The starting design was a 73-residue helical minibinder against a LytR/AlgR family response regulator transcription factor from Gemmiger. All structures and binding effects described here were inferred by computation, not observed in experiments.

Target: MLQIAIVEDEADLAQQTKDNVVRYLNEHGLKGNIAVFNDGMDIAENYKPIWDILLLDIEMPLLDGMSAAQKIREQDATVVMIFITRMAKYAIKGYEVDALDFILKPITYAQLSMKLPRAIERASQRQKNHLFVTVNGEKQRIESSAIYYIEVRGHWLYLHLHNQTLEVSGSLQEIEDRLKDQQFSRCSNSYLVNLRHVDAVKKDSIVVGANTLPLSRGRRNTFLSGLANSVTGGNMK

Starting binder: SRRESKRRAREILEQMIAEKNPEERDRLFDELEALFKPGDLQEQVLRAMREDFEEGELTAEELEEIFRGLLEQ

In silico complex, binder last:
């Protein structure tokens, strides 16, 4: 289910854009939640990284769309942005925030239909690399590449990132299934490891970042096979 | 070049799978390990597999599967 935000200060235009997005999703058998923000401050200052696609009007009066996009990009490096503008000269500024594309006003269904497929494809690729978890009763989106390893302790999961550890509720099996094909492997009953962050392999342990984790004998062959597939383009002489 | 080293590594793997003489197999492992930088993770995986194979904890089929992953074949 796609999470789409429309940022447009003119309510009639925002509704027209929403109607066109809904039409596109329905005609292509896609499901999405669409929210409208009439003030860039409402989304930029209280931004949470829950969106897949942002349709941003960059000519808003209170906080212009470029300032909003910059603030959002500080908190969400990978959300798909499409700019909406009356003037093509502002489209070049989208490069500064890694915007995917732009749409010239007035927005037509034809223009939207030309731009949405690429945005949806990129959002779909991002979803394969993200995990939704519940931390203190609130959903958060975590990039799977940022996870070093996941530890099971009692009824809790601990996501070990570079500089923090998140205590999350949920099933290890569900998270393992979601991370299937993303280069994660069990090294023991208690640890699921991102193979991209393995620094060393020893007889009965592995090193992940600054941590040494046990490697059980029953999992060793499967783990080494996964690790071999993960270490691409080796450092041969 | 790296392409030449990858080709040589694949040739060595094919020879090792067919080789029944333990002394010649050890020589092939030594040659294969020499294609990687000492201490790199790929060389560590190779050494771990060699030890497991020598201890009887890894079959030839399992060895081949891990090698294919390591060489991206």
């Amino acid at each position: 289910m796609l999470q789409i935000a429309i940022v447009e200060d003119e309510a009639d235009l925002a509704q027209q854009t929403k109607d066109n997005v809904v039409r596109y999703l329905n005609e292509h058998g896609l499901k999405g939640n669409i929210a409208v923000f009439n003030d860039g401050m409402d989304i930029a200052e209280n931004y949470k990284p829950i969106w897949d696609i942002l349709l941003l009007d960059i000519e808003m009066p209170l906080l212009d769309g470029m300032s909003a996009a910059q603030k959002i990009r500080e908190q969400d490096a990978t959300v798909v942005m499409i700019f909406i503008t009356r003037m093509a000269k502002y489209a070049i500024k989208g490069y500064e925030v890694d915007a995917l594309d732009f749409i010239l006003k007035p927005i037509t269904y034809a223009q939207l239909s030309m731009k949405l497929p690429r945005a949806i494809e990129r959002a779909s690729q991002r979803q394969k690399n993200h995990l939704f978890v519940t931390v203190n009763g609130e959903k958060q989106r975590i990039e799977s590449s940022a996870i070093y390893y996941i530890e099971v302790r009692g009824h809790w999961l601990y996501l070990h990132l570079h500089n923090q550890t998140l205590e999350v509720s949920g099933s290890l099996q569900e998270i393992e299934d979601r991370l299937k094909d993303q280069q994660f492997s069990r090294c023991s009953n208690s640890y699921l490891v991102n193979l991209r962050h393995v620094d060393a392999v020893k007889k009965d342990s592995i090193v992940v970042g600054a941590n040494t984790l046990p490697l059980s004998r029953g999992r060793r062959n499967t783990f080494l096979s996964g690790l071999a597939n993960s270490v691409t383009g080796g450092n041969m002489k | 070049s790296r392409r030449e080293s990858k080709r040589r590594a694949r040739e060595i793997l094919e020879q090792m799978i067919a080789e029944k003489n333990p002394e010649e197999r050890d020589r092939l492992f030594d040659e294969l390990e020499a294609l990687f930088k000492p201490g790199d993770l790929q060389e560590q995986v190779l050494r771990a597999m060699r030890e497991d194979f020598e201890e009887g904890e890894l079959t030839a089929e399992e060895l081949e599967e891990i090698f294919r992953g390591l060489l991206e074949q």

The binder sat against the target's C-terminal region. On its third helix, Leu41, Val45 and Ala48 covered a hydrophobic patch that included target Val198, Ala200, Leu224, Leu227 and Val231. Binder Asp52, Glu55 and Glu57 formed salt bridges among target Lys203, Arg217 and Arg220. The fourth helix lay along the target's last helix, and the first met its tail at Met236.

Each design was made from the best so far, called the template, and compared with it. Residues numbered up to 73 are the binder's, and higher numbers are the target's.

## Q44H and E62D

Gln44 lay against target Ala200 and hydrogen-bonded to the Val201 backbone, while Glu62 only grazed Asn221. The design underperformed in silico. It could not be placed reliably, perhaps because histidine could not reproduce the glutamine's bond, though neither edit was tested alone.

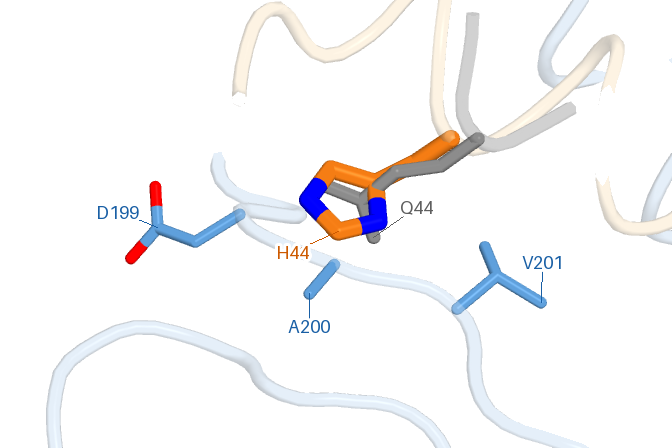
Q44H beside target Asp199, Ala200 and Val201, with the old side chain gray, the new one orange and target residues blue. Only one of the repeated predictions is pictured each time, with dashes for its possible hydrogen bonds; the text follows the consensus of the predictions, so the two can differ.

## L41A and E65R

Leu41 nestled among target Val198, Ala200, Leu227 and Val231, and Glu65 brushed Ser225. Predicted affinity fell. No dependable binding mode emerged. Alanine probably left the hydrophobic patch underfilled, although the charge reversal may have contributed.

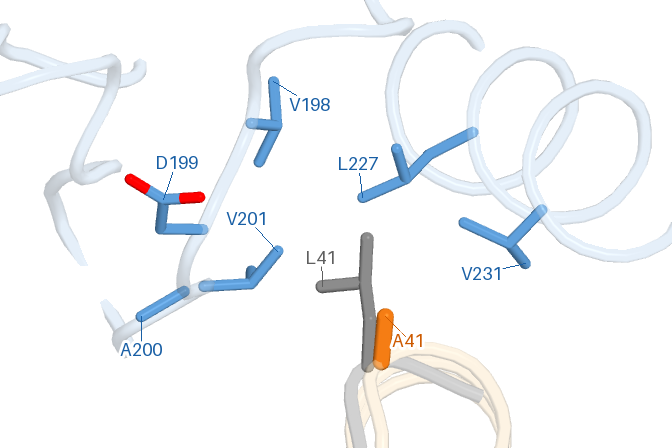
L41A among target Val198, Ala200, Leu227 and Val231.

## D40E and E72D

Asp40 had marginal contact with target Asn235, as did Glu72 with Thr232 and Gly233. Predicted affinity stayed about level, and the template was kept. Neither new residue held a steady contact, suggesting that acid length mattered little at these edges. Elsewhere, Glu51 replaced Asp52 as a partner of target Lys203.

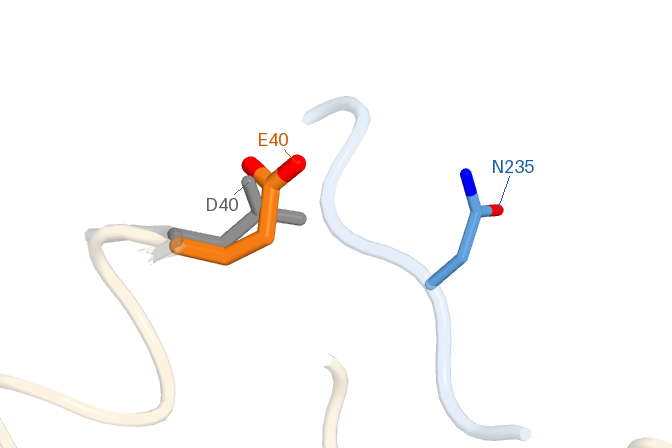
D40E near target Asn235.

## A9F

Ala9, on the first helix, scarcely reached target Met236. With phenylalanine there, the design outperformed the template in silico by a wide margin and replaced it. The ring rested against target Thr232, apparently spanning a gap that a methyl group could not. Val45 also gained contact with target Ala228, and Leu70 and Gln73 with Asn229, the latter by a hydrogen bond.

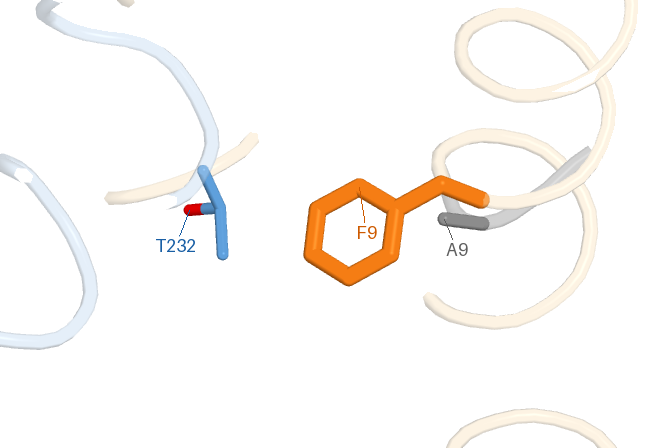
A9F beside target Thr232, with the old binder laid onto the new pose.

## F9I and Q73R

Phe9 leaned on target Thr232, and Gln73 touched and hydrogen-bonded to Asn229. Together, the edits were expected to hurt. Ile9 met Met236 instead, Arg73 touched Asn229 without the bond, and Gln42 lost its bond to the Val231 backbone. Isoleucine may have lacked the ring's reach, but either edit could have been responsible.

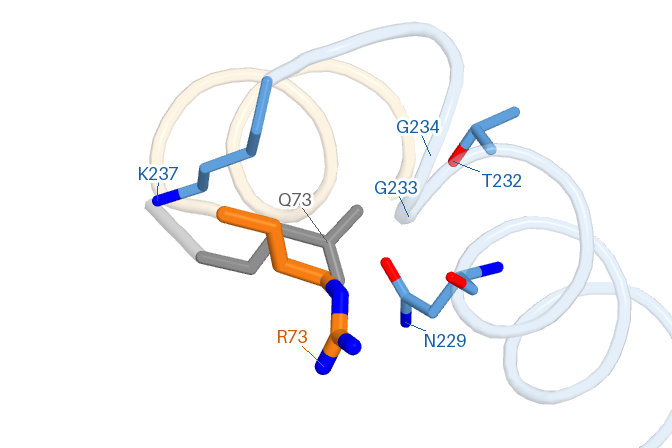
Q73R near target Asn229, Thr232 and Gly233.

## G69I

Gly69, in the fourth helix, made only glancing contact with target Asn229. Predicted affinity dropped sharply. The complex could not be modelled with confidence, possibly because a branched side chain had no room where the two helices approached.

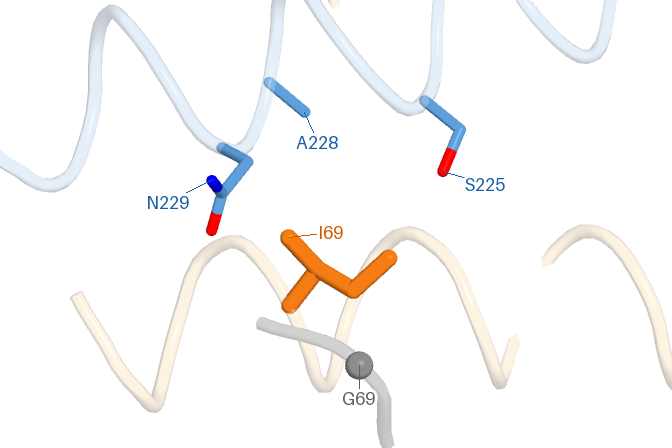
G69I facing target Ser225, Ala228 and Asn229.

## A48I and E55K

Ala48 lightly touched target Val201, Arg220 and Leu224, and Glu55 formed a salt bridge with Lys203. This pair underperformed badly in silico. Ile48 pressed against Val201, Lys202 and Leu224, while Lys55 put a positive charge beside Lys203. Some contacts formed elsewhere, but Gln44 left target Ala200 and Val45 left Ala228. Repulsion and crowding were both plausible causes.

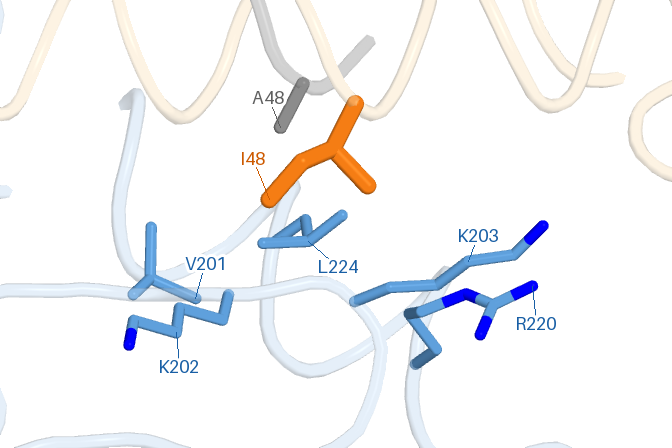
A48I among target Val201, Lys202 and Leu224.

## F9L and D52Q

Phe9 sat against target Thr232, and Asp52 paired with both Lys203 and Arg220. The combination was expected to hurt greatly. No convincing placement was found. Neutral glutamine cannot form salt bridges and leucine is smaller than phenylalanine, so either could have weakened the modelled interface.

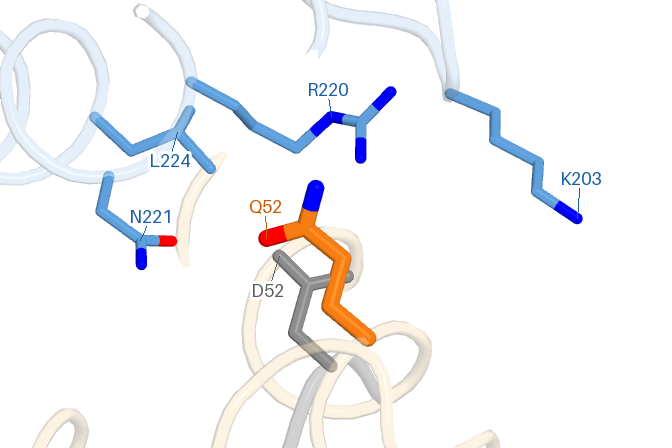
D52Q near target Lys203 and Arg220.

## E55L and L58V

Glu55 paired with target Lys203, while Leu58 skimmed Asn221. Predicted affinity declined. Both new residues made only faint contact with those same partners. The lost salt bridge was the likelier cause, consistent with the lysine variant at 55, though both changes at that position came with another edit.

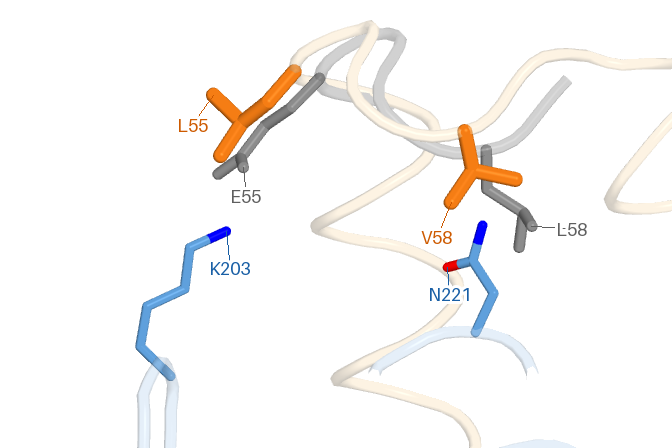
E55L and L58V beside target Lys203 and Asn221.

## Q42H

Gln42 touched target Val231 and hydrogen-bonded to its backbone. The histidine design underperformed in silico. His42 kept both interactions and added a contact and backbone bond with Gly234, so the local contacts did not explain the result. Farther away, Glu57 lost a salt bridge to target Lys203.

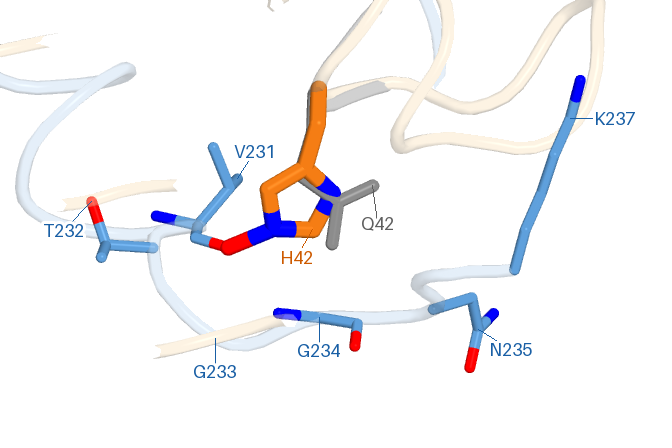
Q42H beside target Val231 and Gly234.

## Q73N

The terminal Gln73 lay against target Asn229 and hydrogen-bonded to it. Shortening it was expected to make little difference, and the template stood. Asn73 gave up the packing but kept the bond, suggesting that either amide could serve.

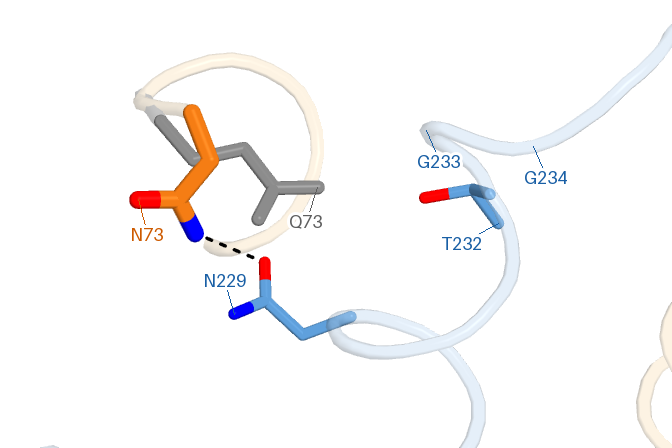
Q73N beside target Asn229.

## L41M and E57K

Leu41 filled the patch at target Val198, Ala200, Leu227 and Val231, and Glu57 paired with Lys203 in this template. Predicted affinity fell steeply. The binder's position became uncertain. A lysine facing a basic region was a likely liability, and flexible methionine may also have fitted less snugly than leucine.

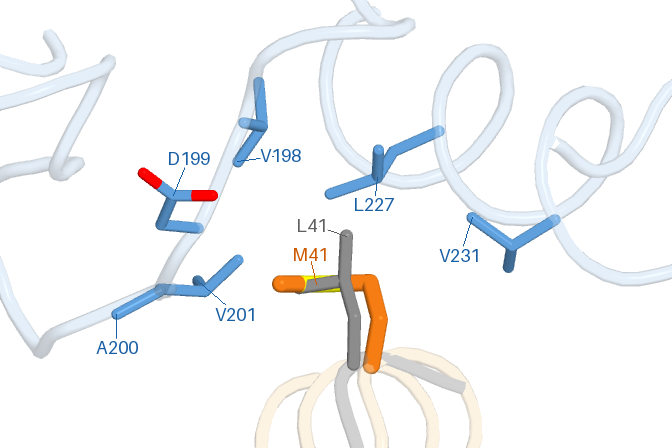
L41M among target Val198, Ala200, Leu227 and Val231.

## Q44G

Gln44 rested on target Ala200 and bonded to the backbone of Val201. Removing its side chain was expected to hurt severely. No trustworthy complex resulted. Together with the histidine variant, this suggested that the glutamine anchored the binder to the target's strand; glycine may also have loosened the helix.

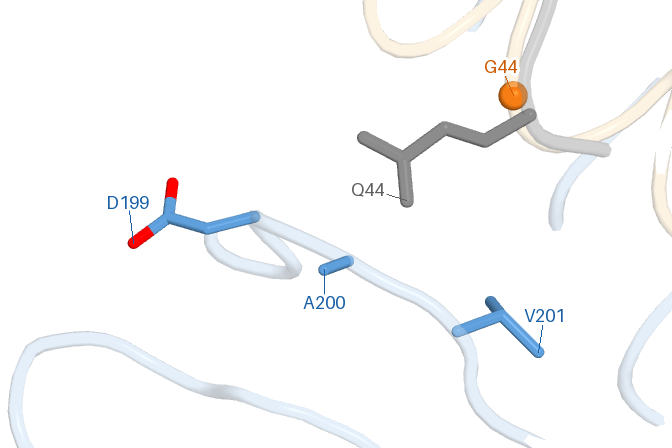
Q44G beside target Asp199, Ala200 and Val201.

## E57D and L70M

Glu57 formed a salt bridge with target Lys203, and Leu70 contacted Ala228 and Asn229. Predicted affinity rose substantially, and this design became the template, retaining A9F. Asp57 kept the bridge and hydrogen-bonded through its backbone to Asn221. Met70 touched Ala228 and Thr232, and its backbone bonded to Asn229.

Gln44 gained a bond to the target's Asp199 backbone and Gln73 reached Thr232, although Gln42 and Gln73 lost their hydrogen bonds. The shorter acid and longer hydrophobic side chain may have seated the binder better, but their contributions could not be separated.

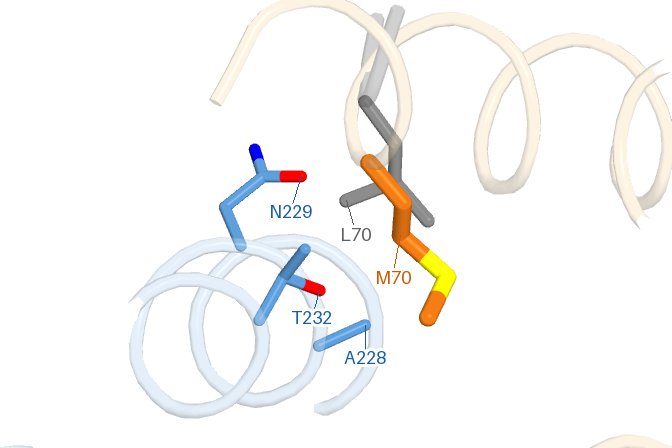
L70M beside target Ala228, Asn229 and Thr232.

## K37R and A48R

Lys37 grazed target Lys237, and Ala48 sat against Leu224. In silico, the design underperformed by a large margin. Arg37 made a backbone-to-backbone bond with Asn235. Arg48 contacted Val201, Lys203 and Leu224, bringing like charges together at Lys203. Leu41 lost target Leu227 and Gln44 lost its Asp199 bond, so bulk and charge at 48 may have displaced the helix.

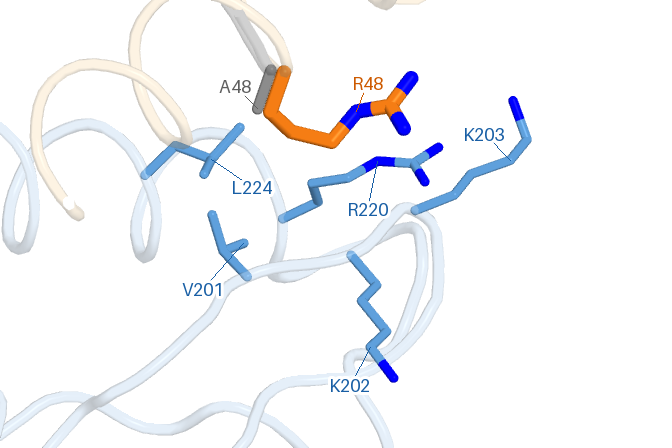
A48R among target Val201, Lys203 and Leu224.

## V45I

Val45 contacted target Leu227 and Ala228. The slightly larger isoleucine was expected to hurt. It also reached Val231, and Lys37 and Asp40 gained contacts with the target's tail, but Phe9 and Gln73 both lost Thr232. The added bulk probably shifted the binder on an already filled surface.

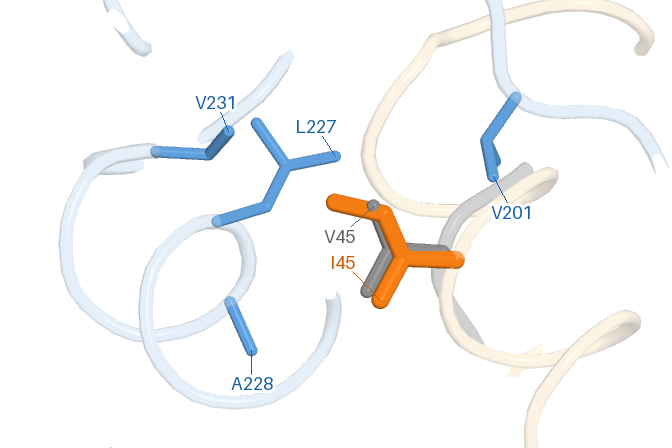
V45I among target Leu227, Ala228 and Val231.

## A48V

Ala48 rested against target Leu224. Predicted affinity went down with valine. Val48 additionally touched Lys202 and Lys203, and new hydrogen bonds formed to the target's tail, but Phe9 lost Thr232 and Gln44 lost its Asp199 bond. This lone edit supported the inference that position 48 had little spare room.

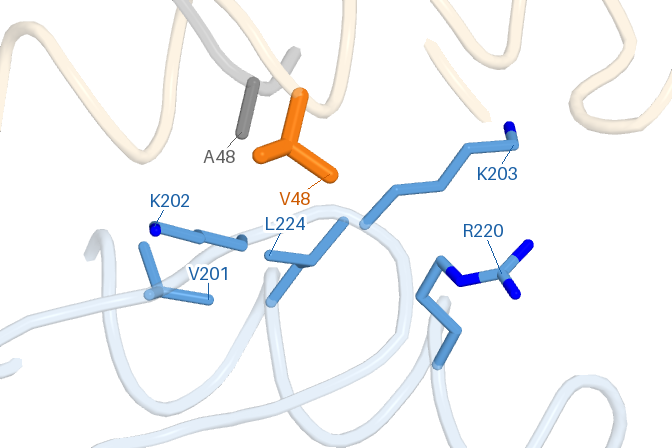
A48V beside target Lys202, Lys203 and Leu224.

## A48Q and M70H

Ala48 touched target Leu224, while Met70 lay on Ala228 and Thr232 with a backbone bond to Asn229. The design heavily underperformed in silico. Its placement was unreliable. Both edits put polar groups at packing sites, and glutamine again enlarged position 48, so either may have been costly.

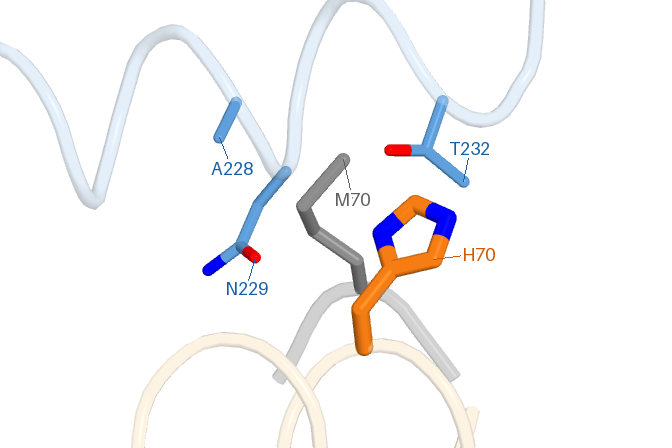
M70H near target Ala228, Asn229 and Thr232, with the variant laid onto the earlier design's pose.

## The resulting binder and the target's preferences

The best design carried A9F, E57D and L70M. It far outperformed the starting design in silico, with a confidently predicted interface.

Final binder: SRRESKRRFREILEQMIAEKNPEERDRLFDELEALFKPGDLQEQVLRAMREDFEEGDLTAEELEEIFRGMLEQ

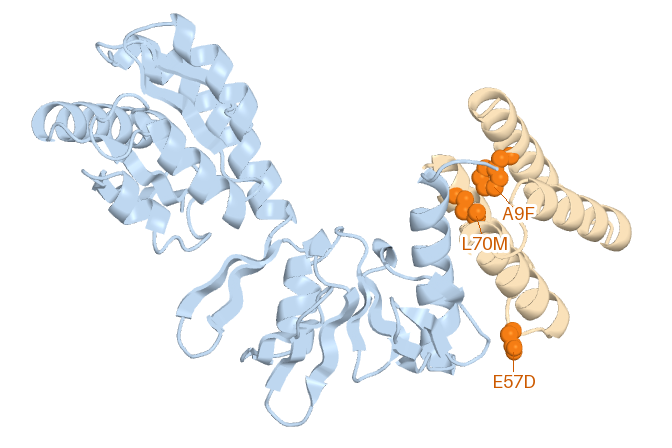
The final complex, with the target pale blue, the binder pale orange and side chains that differ from the start as orange spheres.

The predictions favored a closely fitted third helix: Leu41 in the target's Val198, Ala200, Leu227 and Val231 patch, Val45 on Leu227 and Ala228, and a small Ala48 against Leu224. They favored glutamine at 44 for bonding to the target's strand backbone, and glutamine over histidine at 42. Around target Thr232, they preferred the aromatic Phe9 and, tested alongside Asp57, the flexible, hydrophobic Met70. Acids at 52, 55 and 57 suited target Lys203, with Asp52 also reaching Arg220, though that evidence came from paired edits.

Conservative swaps at 40, 72 and 73 were tolerated. The predictions argued against positive charge near target Lys203, removing the Gln44 side chain, and adding bulk at 45, 48 or 69, even where a larger residue touched more of the target.